# Substitutions in a minibinder against a plasmid stabilization protein

The target was a plasmid stabilization protein from Campylobacterales, or possibly one domain of it.

Target sequence: MQIVRSRGYLLDLQEIMEYIAKDSLEQAFKFEMDLDSKINKLDYMPYKCRKSIYFDDKNIRDLIFKGYVVTYRIESDKIMVIAIIKYRNYREES

Starting binder sequence: QNEASSVLFNFVVNLAKKVKGESPKAKKKVLDVISKAAKEAKGKKDKQALKEGKKVAKKIFSQ

Modelled complex:
Amino acid sequence: MQIVRSRGYLLDLQEIMEYIAKDSLEQAFKFEMDLDSKINKLDYMPYKCRKSIYFDDKNIRDLIFKGYVVTYRIESDKIMVIAIIKYRNYREES
Amino acid sequence: QNEASSVLFNFVVNLAKKVKGESPKAKKKVLDVISKAAKEAKGKKDKQALKEGKKVAKKIFSQ
């Protein structure tokens, strides 16, 4: 199963890295690397993470990582990584 | 496909642009952190993106 990262996710991630880098450049790199490793494992058990609370679609899942939420969609031949947002914004309307 | 590695490359290039006008010590610290990240990276694509980003950062610093 292929894992595809949307442009929206990539832009979100770059902004988060820049935010973390204000405190520690090393932590910004570590954040990206650890997250990318977790995302690359999603094809093993794609339904393991919780169903997204903002979508009435069990194929949309939320991965919780270090105070952030990564939203992805399970499709027949791929996993589409849609967005990453800060956890405190998780319960707001999208 | 290789777009996750492109975030690392783009982040490094943007960082270099932001610190271009800083002291030689600040530039060296940035290059050292990039090198450490490349050493610690788990995947070939991430290592390559950081190494290529470091090359571009050095070029920006020499302008």

All structures and binding outcomes here are predictions, with no experimental measurements behind them.

## Gln1His/Ala37Met/Leu50Phe

The Gln1His/Ala37Met/Leu50Phe candidate was predicted to bind more tightly than the starting design. Binder Ala37 in helix 2 and Leu50 in helix 3 had each packed only against target Phe29. Their larger replacements kept that contact, with Met37 also reaching target Glu26 and Lys30, and Phe50 reaching target Met33. Position 1 made no steady contact in either form.

Fuller burial of the hydrophobic surface around target Phe29 probably helped, although no substitution was tested alone. All three were carried forward.

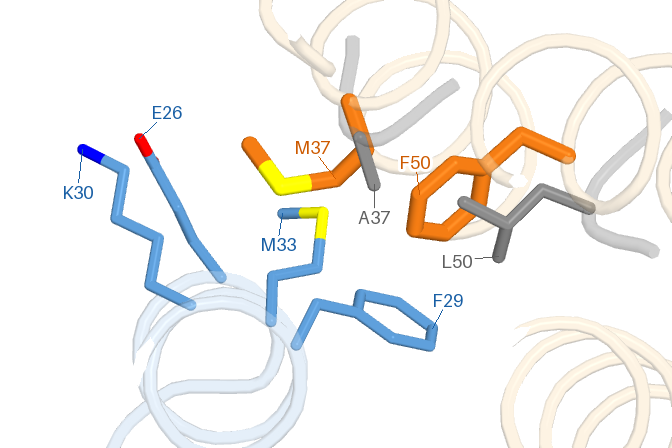
Ala37Met/Leu50Phe beside target Glu26, Phe29, Lys30 and Met33, with old side chains in gray, new ones in orange and target residues in blue. Here and below, any dashes link polar atoms that lie close in one sampled model; only those that persist from model to model count as bonds in the text.

## Glu3Thr/Ala4Gly/Val33Thr

With Glu3Thr/Ala4Gly/Val33Thr, predicted binding was essentially unchanged, and the best design so far was retained. Binder Glu3 had packed against target Arg5 and hydrogen-bonded to its backbone, whereas Thr3 only grazed target Asp36. Gly4 replaced alanine's packing on that aspartate with a backbone hydrogen bond. Binder Thr33 kept valine's contacts with target Leu25 and Glu26 but lost Phe29. Gains and losses may have cancelled.

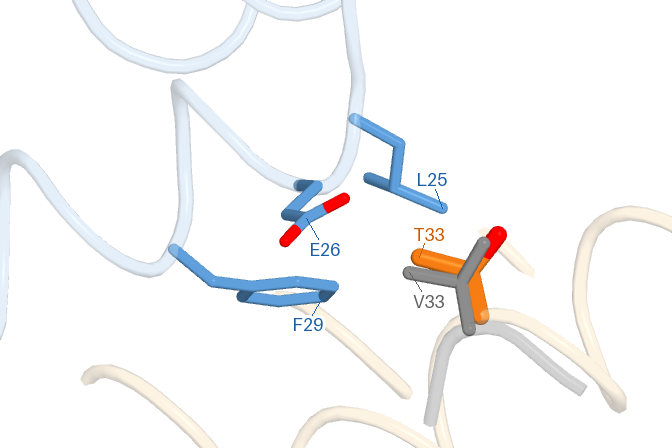
Val33Thr beside target Leu25, Glu26 and Phe29.

## Leu8Trp/Phe11Val

Leu8Trp/Phe11Val was strongly disfavored by the calculation. In binder helix 1, Phe11 had spanned target Met17, Glu18 and Phe29, but valine no longer reached Phe29. Binder Leu8 had rested on target Glu32 and Met33, while Trp8 covered Met17, Leu25, Ala28, Phe29 and Glu32, and the binder shifted. A large ring at position 8 apparently could not stand in for the one removed a helical turn away.

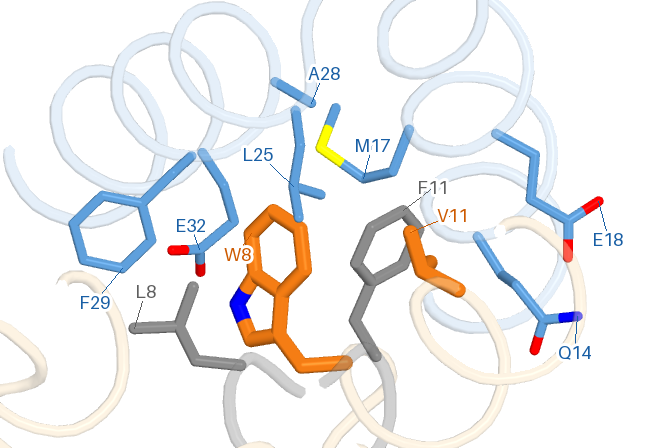
Leu8Trp/Phe11Val among target Met17, Glu18, Leu25, Ala28, Phe29 and Glu32.

## Ala4Val/Lys36Phe/Ala41Gly

The Ala4Val/Lys36Phe/Ala41Gly candidate was predicted to bind far more weakly. It could not be placed reliably on the target, so its new contacts were unknown. Previously, binder Ala4 had packed against target Asp36, Lys36 had formed a salt bridge with target Glu26, and the loop residue Ala41 had brushed target Met33. Phenylalanine cannot supply that charge pairing, and valine may have crowded position 4.

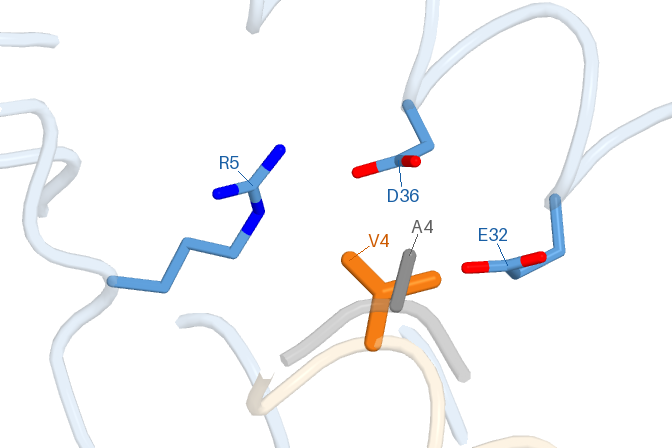
Ala4Val near target Arg5, Glu32 and Asp36.

## Glu3Tyr/Ala4Gly

Glu3Tyr/Ala4Gly was favored by the calculation over the best design so far. Near the start of binder helix 1, Tyr3 gave up glutamate's hydrogen bond to the backbone of target Arg5 but packed across Val4 and Arg5 on a target strand and Leu10 on a target helix. Gly4 lost alanine's packing on target Asp36, touching it and Glu32 only lightly.

The ring's broad surface plausibly explained the gain, since Ala4Gly had also appeared in a neutral candidate, but neither substitution was isolated. Both were carried forward alongside Gln1His/Ala37Met/Leu50Phe.

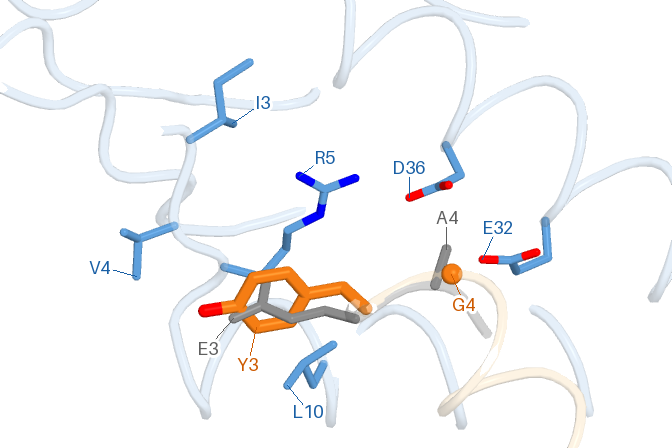
Glu3Tyr/Ala4Gly with target Val4, Arg5, Leu10, Glu32 and Asp36.

## Gly4His/Phe11His/Lys18Met

For Gly4His/Phe11His/Lys18Met, predicted binding was much weaker than for the updated design, and no dependable complex emerged. Methionine removed the charge with which binder Lys18 had paired with target Glu18. His11 offered a smaller, more polar ring to the hydrophobic target Met17 and Phe29, while His4 added bulk near target Glu32 and Asp36. Any of these could have contributed.

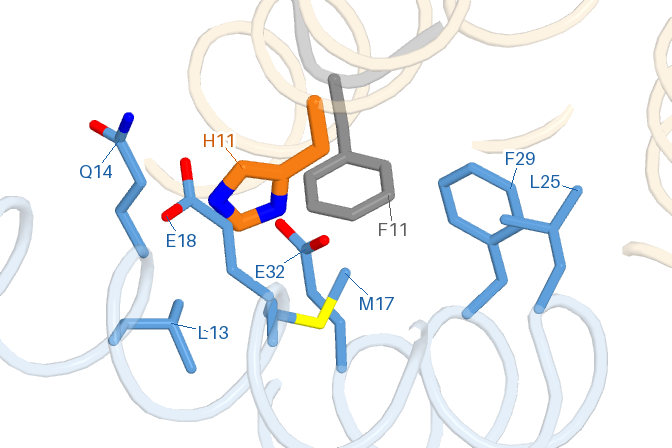
Phe11His near target Met17, Glu18, Leu25 and Phe29.

## Leu8Phe/Val12Lys/Phe50Tyr

Leu8Phe/Val12Lys/Phe50Tyr was heavily disfavored, and its position on the target was uncertain. Binder Leu8 had contacted target Glu32 and Met33, Val12 had contacted target Phe29, and Phe50 had bridged target Phe29 and Met33. Bringing extra bulk, a charge and a hydroxyl into this largely nonpolar cluster probably disrupted it.

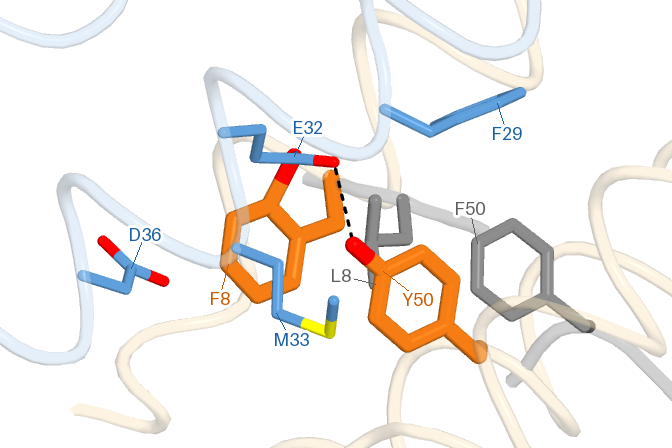
Leu8Phe/Phe50Tyr around target Phe29, Glu32, Met33 and Asp36.

## Val7Met/Val33Leu/Lys36Tyr

The Val7Met/Val33Leu/Lys36Tyr candidate was predicted to bind much more weakly and had no trustworthy bound arrangement. Binder Val7 had fitted against target Leu13 and Glu32, and Val33 against target Leu25, Glu26 and Phe29, so longer side chains may have overfilled these sites. As with Lys36Phe, tyrosine also removed the binder's salt bridge to target Glu26.

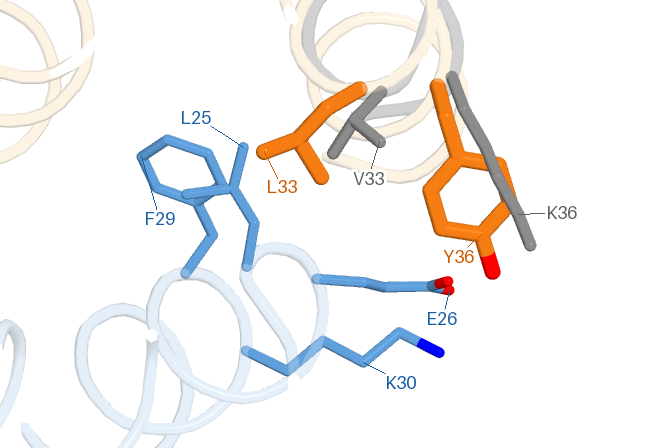
Val33Leu/Lys36Tyr laid onto the earlier design's pose, beside target Leu25, Glu26, Phe29 and Lys30.

## Leu8Ile/Phe11Ser/Asp46Gly

After Leu8Ile/Phe11Ser/Asp46Gly, predicted binding weakened sharply. Binder Ile8 preserved leucine's contacts, and Gly46 gave up only a glancing contact with target Met33. Ser11 still touched target Met17 and gained a hydrogen bond to Glu32, but lost Glu18 and Phe29. Binder Tyr3 also came away from target Val4 and Arg5. The new polar bond seemed to be poor compensation for the lost aromatic packing.

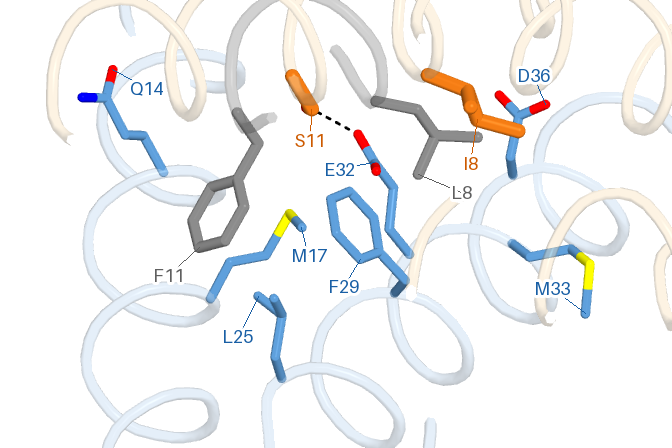
Leu8Ile/Phe11Ser with target Met17, Phe29, Glu32 and Met33.

## Val7Lys/Phe11Ile

Val7Lys/Phe11Ile was strongly disfavored by the calculation, which gave no reliable complex. Binder Lys7 might have paired with target Glu32, but it also brought a charge to where valine had packed against target Leu13. Ile11 remained hydrophobic, yet probably lacked the reach and flat face that had let phenylalanine span target Met17 and Phe29.

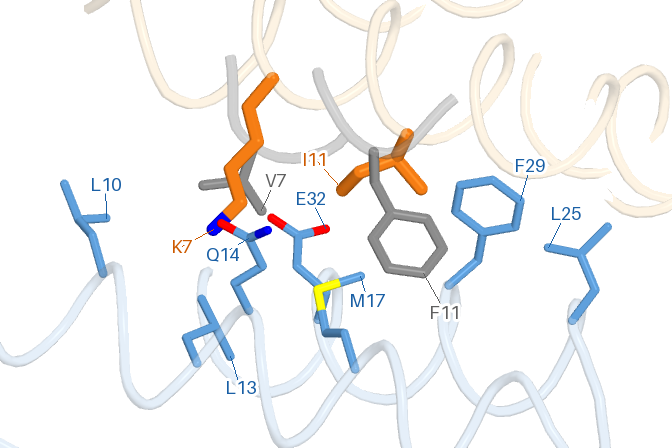
Val7Lys/Phe11Ile near target Leu13, Met17, Phe29 and Glu32.

## Asp46Asn/Phe50Tyr

The Asp46Asn/Phe50Tyr candidate was predicted to bind far more weakly. In binder helix 3, Asn46 remained peripheral, grazing target Asp36 as well as Met33. Tyr50 kept the packing on target Phe29 and hydrogen-bonded to its backbone, but lost Met33. Meanwhile, binder Val7 and Leu8 both lost target Glu32. Accommodating the hydroxyl may have disturbed the surrounding fit, although an effect of Asn46 could not be excluded.

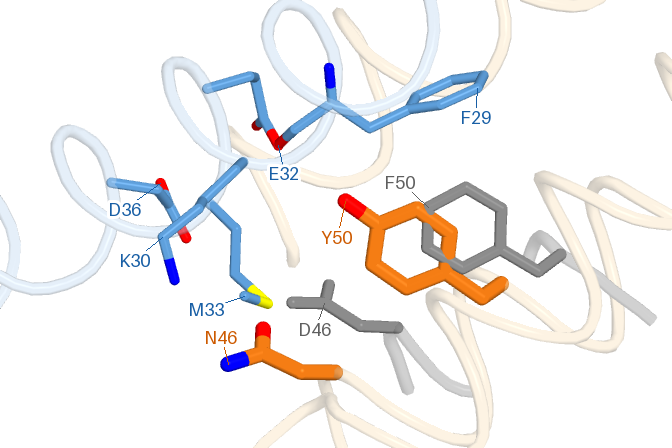
Asp46Asn/Phe50Tyr beside target Phe29, Glu32, Met33 and Asp36.

## Gly4Tyr/Phe50Leu

Gly4Tyr/Phe50Leu brought a large fall in predicted affinity. Returning binder position 50 to leucine kept target Phe29 but gave up Met33. Tyr4 found no steady partner where glycine had skimmed target Glu32 and Asp36, and neighboring Tyr3 lost target Val4 and Arg5. Both ends of the interface therefore appeared to loosen.

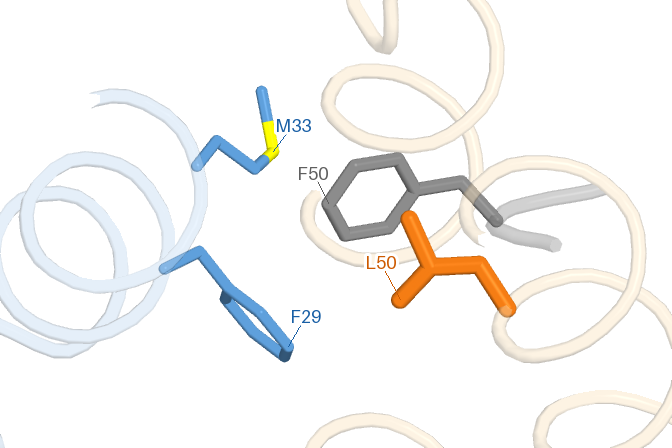
Phe50Leu against target Phe29 and Met33.

## Val7Ile/Lys58Glu

Val7Ile/Lys58Glu left predicted binding about the same and was not carried forward. Binder Ile7 retained valine's contacts with target Leu13 and Glu32 and added Leu10, while position 58 made no steady contact with either charge. A slightly larger branched side chain seemed to be tolerated at position 7, but the added contact brought no evident benefit.

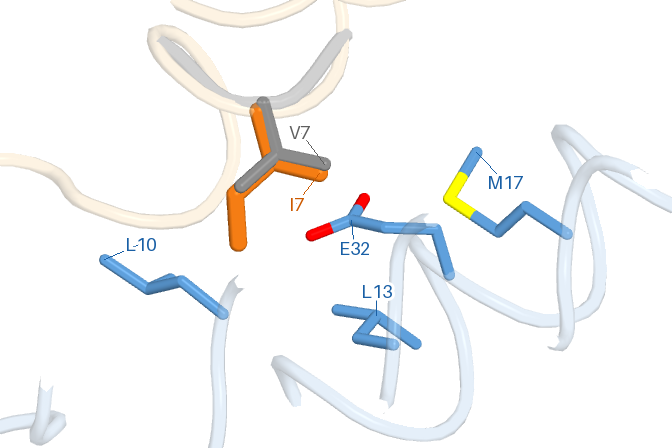
Val7Ile among target Leu10, Leu13, Met17 and Glu32.

## Tyr3Phe/Leu8Ile/Phe50Ala

Tyr3Phe/Leu8Ile/Phe50Ala was disfavored by a wide margin. Binder Phe3 held target Arg5 and Leu10 but lost Val4, Ile8 exchanged target Met33 for Phe29, and Ala50 had no lasting contact at all. Target Met33 thus lost its packing from binder positions 8 and 50 together. The space left by the Phe50 ring was a likely contributor.

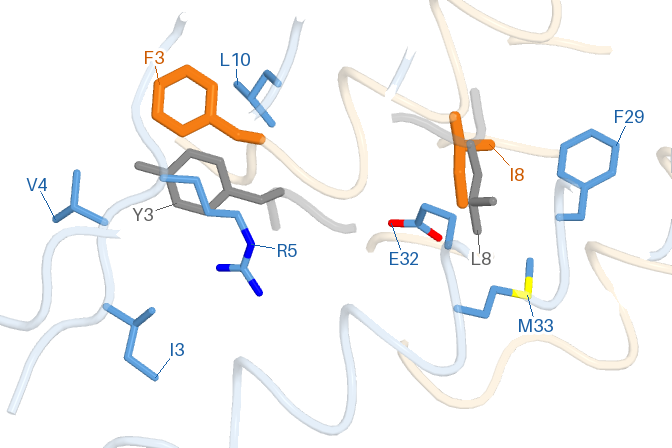
Tyr3Phe/Leu8Ile with target Val4, Arg5, Leu10, Phe29, Glu32 and Met33.

## Leu8Ile/Phe11Gly

With Leu8Ile/Phe11Gly, the binder was predicted to bind much more weakly. Ile8 only brushed leucine's former partners, target Glu32 and Met33. Gly11, lacking a side chain, made only faint contact with target Met17, Phe29 and Glu32. Besides emptying the site that phenylalanine had filled, glycine may have destabilized the middle of binder helix 1.

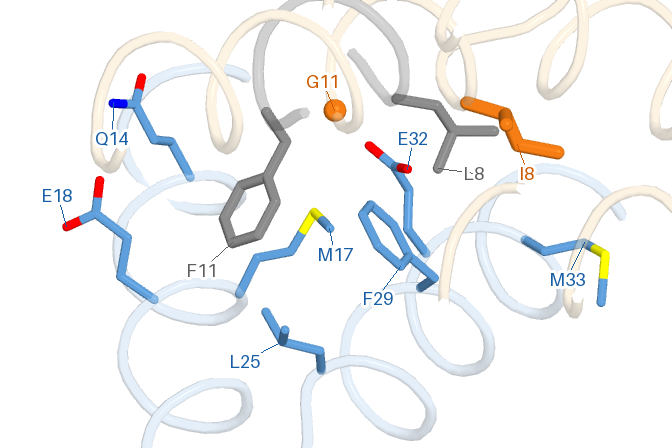
Leu8Ile/Phe11Gly near target Met17, Glu18, Phe29, Glu32 and Met33.

## Tyr3Ser/Phe11Ser

The Tyr3Ser/Phe11Ser candidate was strongly disfavored. Binder Ser3 reduced tyrosine's broad packing to a light touch on target Arg5. Ser11 again hydrogen-bonded to target Glu32, but kept none of phenylalanine's packing on Met17, Glu18 and Phe29. Small polar side chains presumably left exposed the surfaces that the rings had covered.

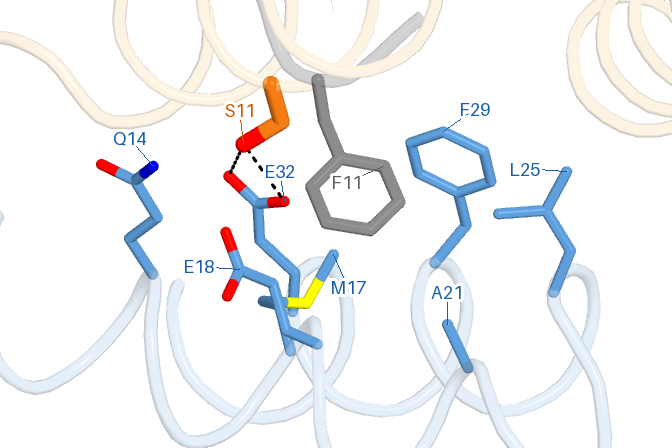
Phe11Ser beside target Met17, Glu18, Phe29 and Glu32.

## Phe11Asn/Leu15Tyr/Ala41Leu

Phe11Asn/Leu15Tyr/Ala41Leu was predicted to bind far more weakly, and its placement was unresolved. Asparagine replaced the binder's central ring with a polar amide, consistent with the other losses involving position 11. Added bulk could also have interfered where binder Leu15 had packed on target Leu25, or where Ala41 had grazed target Met33.

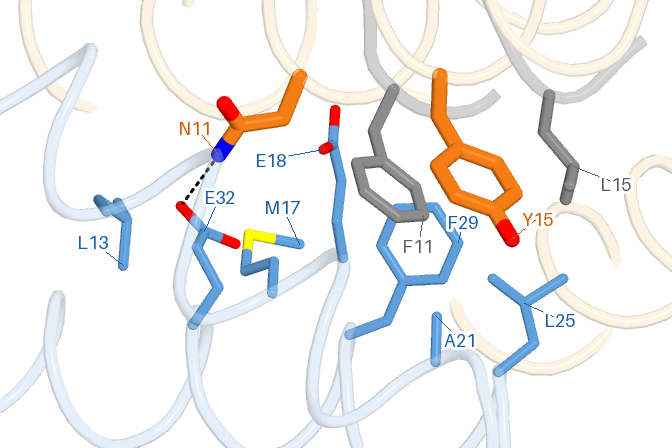
Phe11Asn/Leu15Tyr near target Met17, Glu18, Ala21, Leu25 and Phe29.

## The resulting design and the target's preferences

The best design overall carried Gln1His/Glu3Tyr/Ala4Gly/Ala37Met/Leu50Phe. It was predicted to bind far more tightly than the starting design, and its interface was modelled with confidence.

Final binder sequence: HNYGSSVLFNFVVNLAKKVKGESPKAKKKVLDVISKMAKEAKGKKDKQAFKEGKKVAKKIFSQ

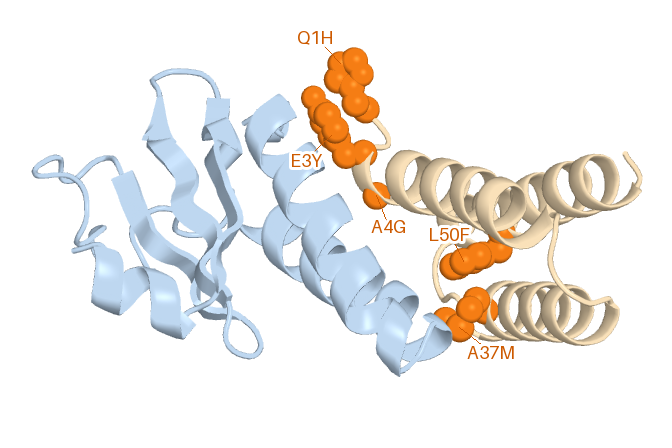
The whole final complex, with the target in pale blue, the binder in pale orange and side chains that differ from the start as orange spheres.

The predictions favored a binder that surrounded target Phe29 and its neighbors with closely fitted nonpolar side chains. Because substitutions always came in groups, the preference at each position remained an inference. The strongest cases were binder Phe11, spanning target Met17 and Phe29, and binder Phe50, spanning target Phe29 and Met33. Every candidate that replaced either ring was strongly disfavored.

Around these rings, the favored binder kept aliphatic side chains at positions 7, 8, 12, 15 and 33, with the longer methionine at 37. Its Tyr3 extended the interface onto the target strand, beside a small residue at position 4. Its Lys18 and Lys36 paired with target Glu18 and Glu26, respectively.

The calculation disfavored candidates with bulk at binder position 4, a charge at 7 or 12, a replacement for Leu8, or the loss of either salt bridge. Trading hydrophobic packing for a hydrogen bond, as seen with binder Ser11 and Tyr50, also accompanied much weaker predicted binding.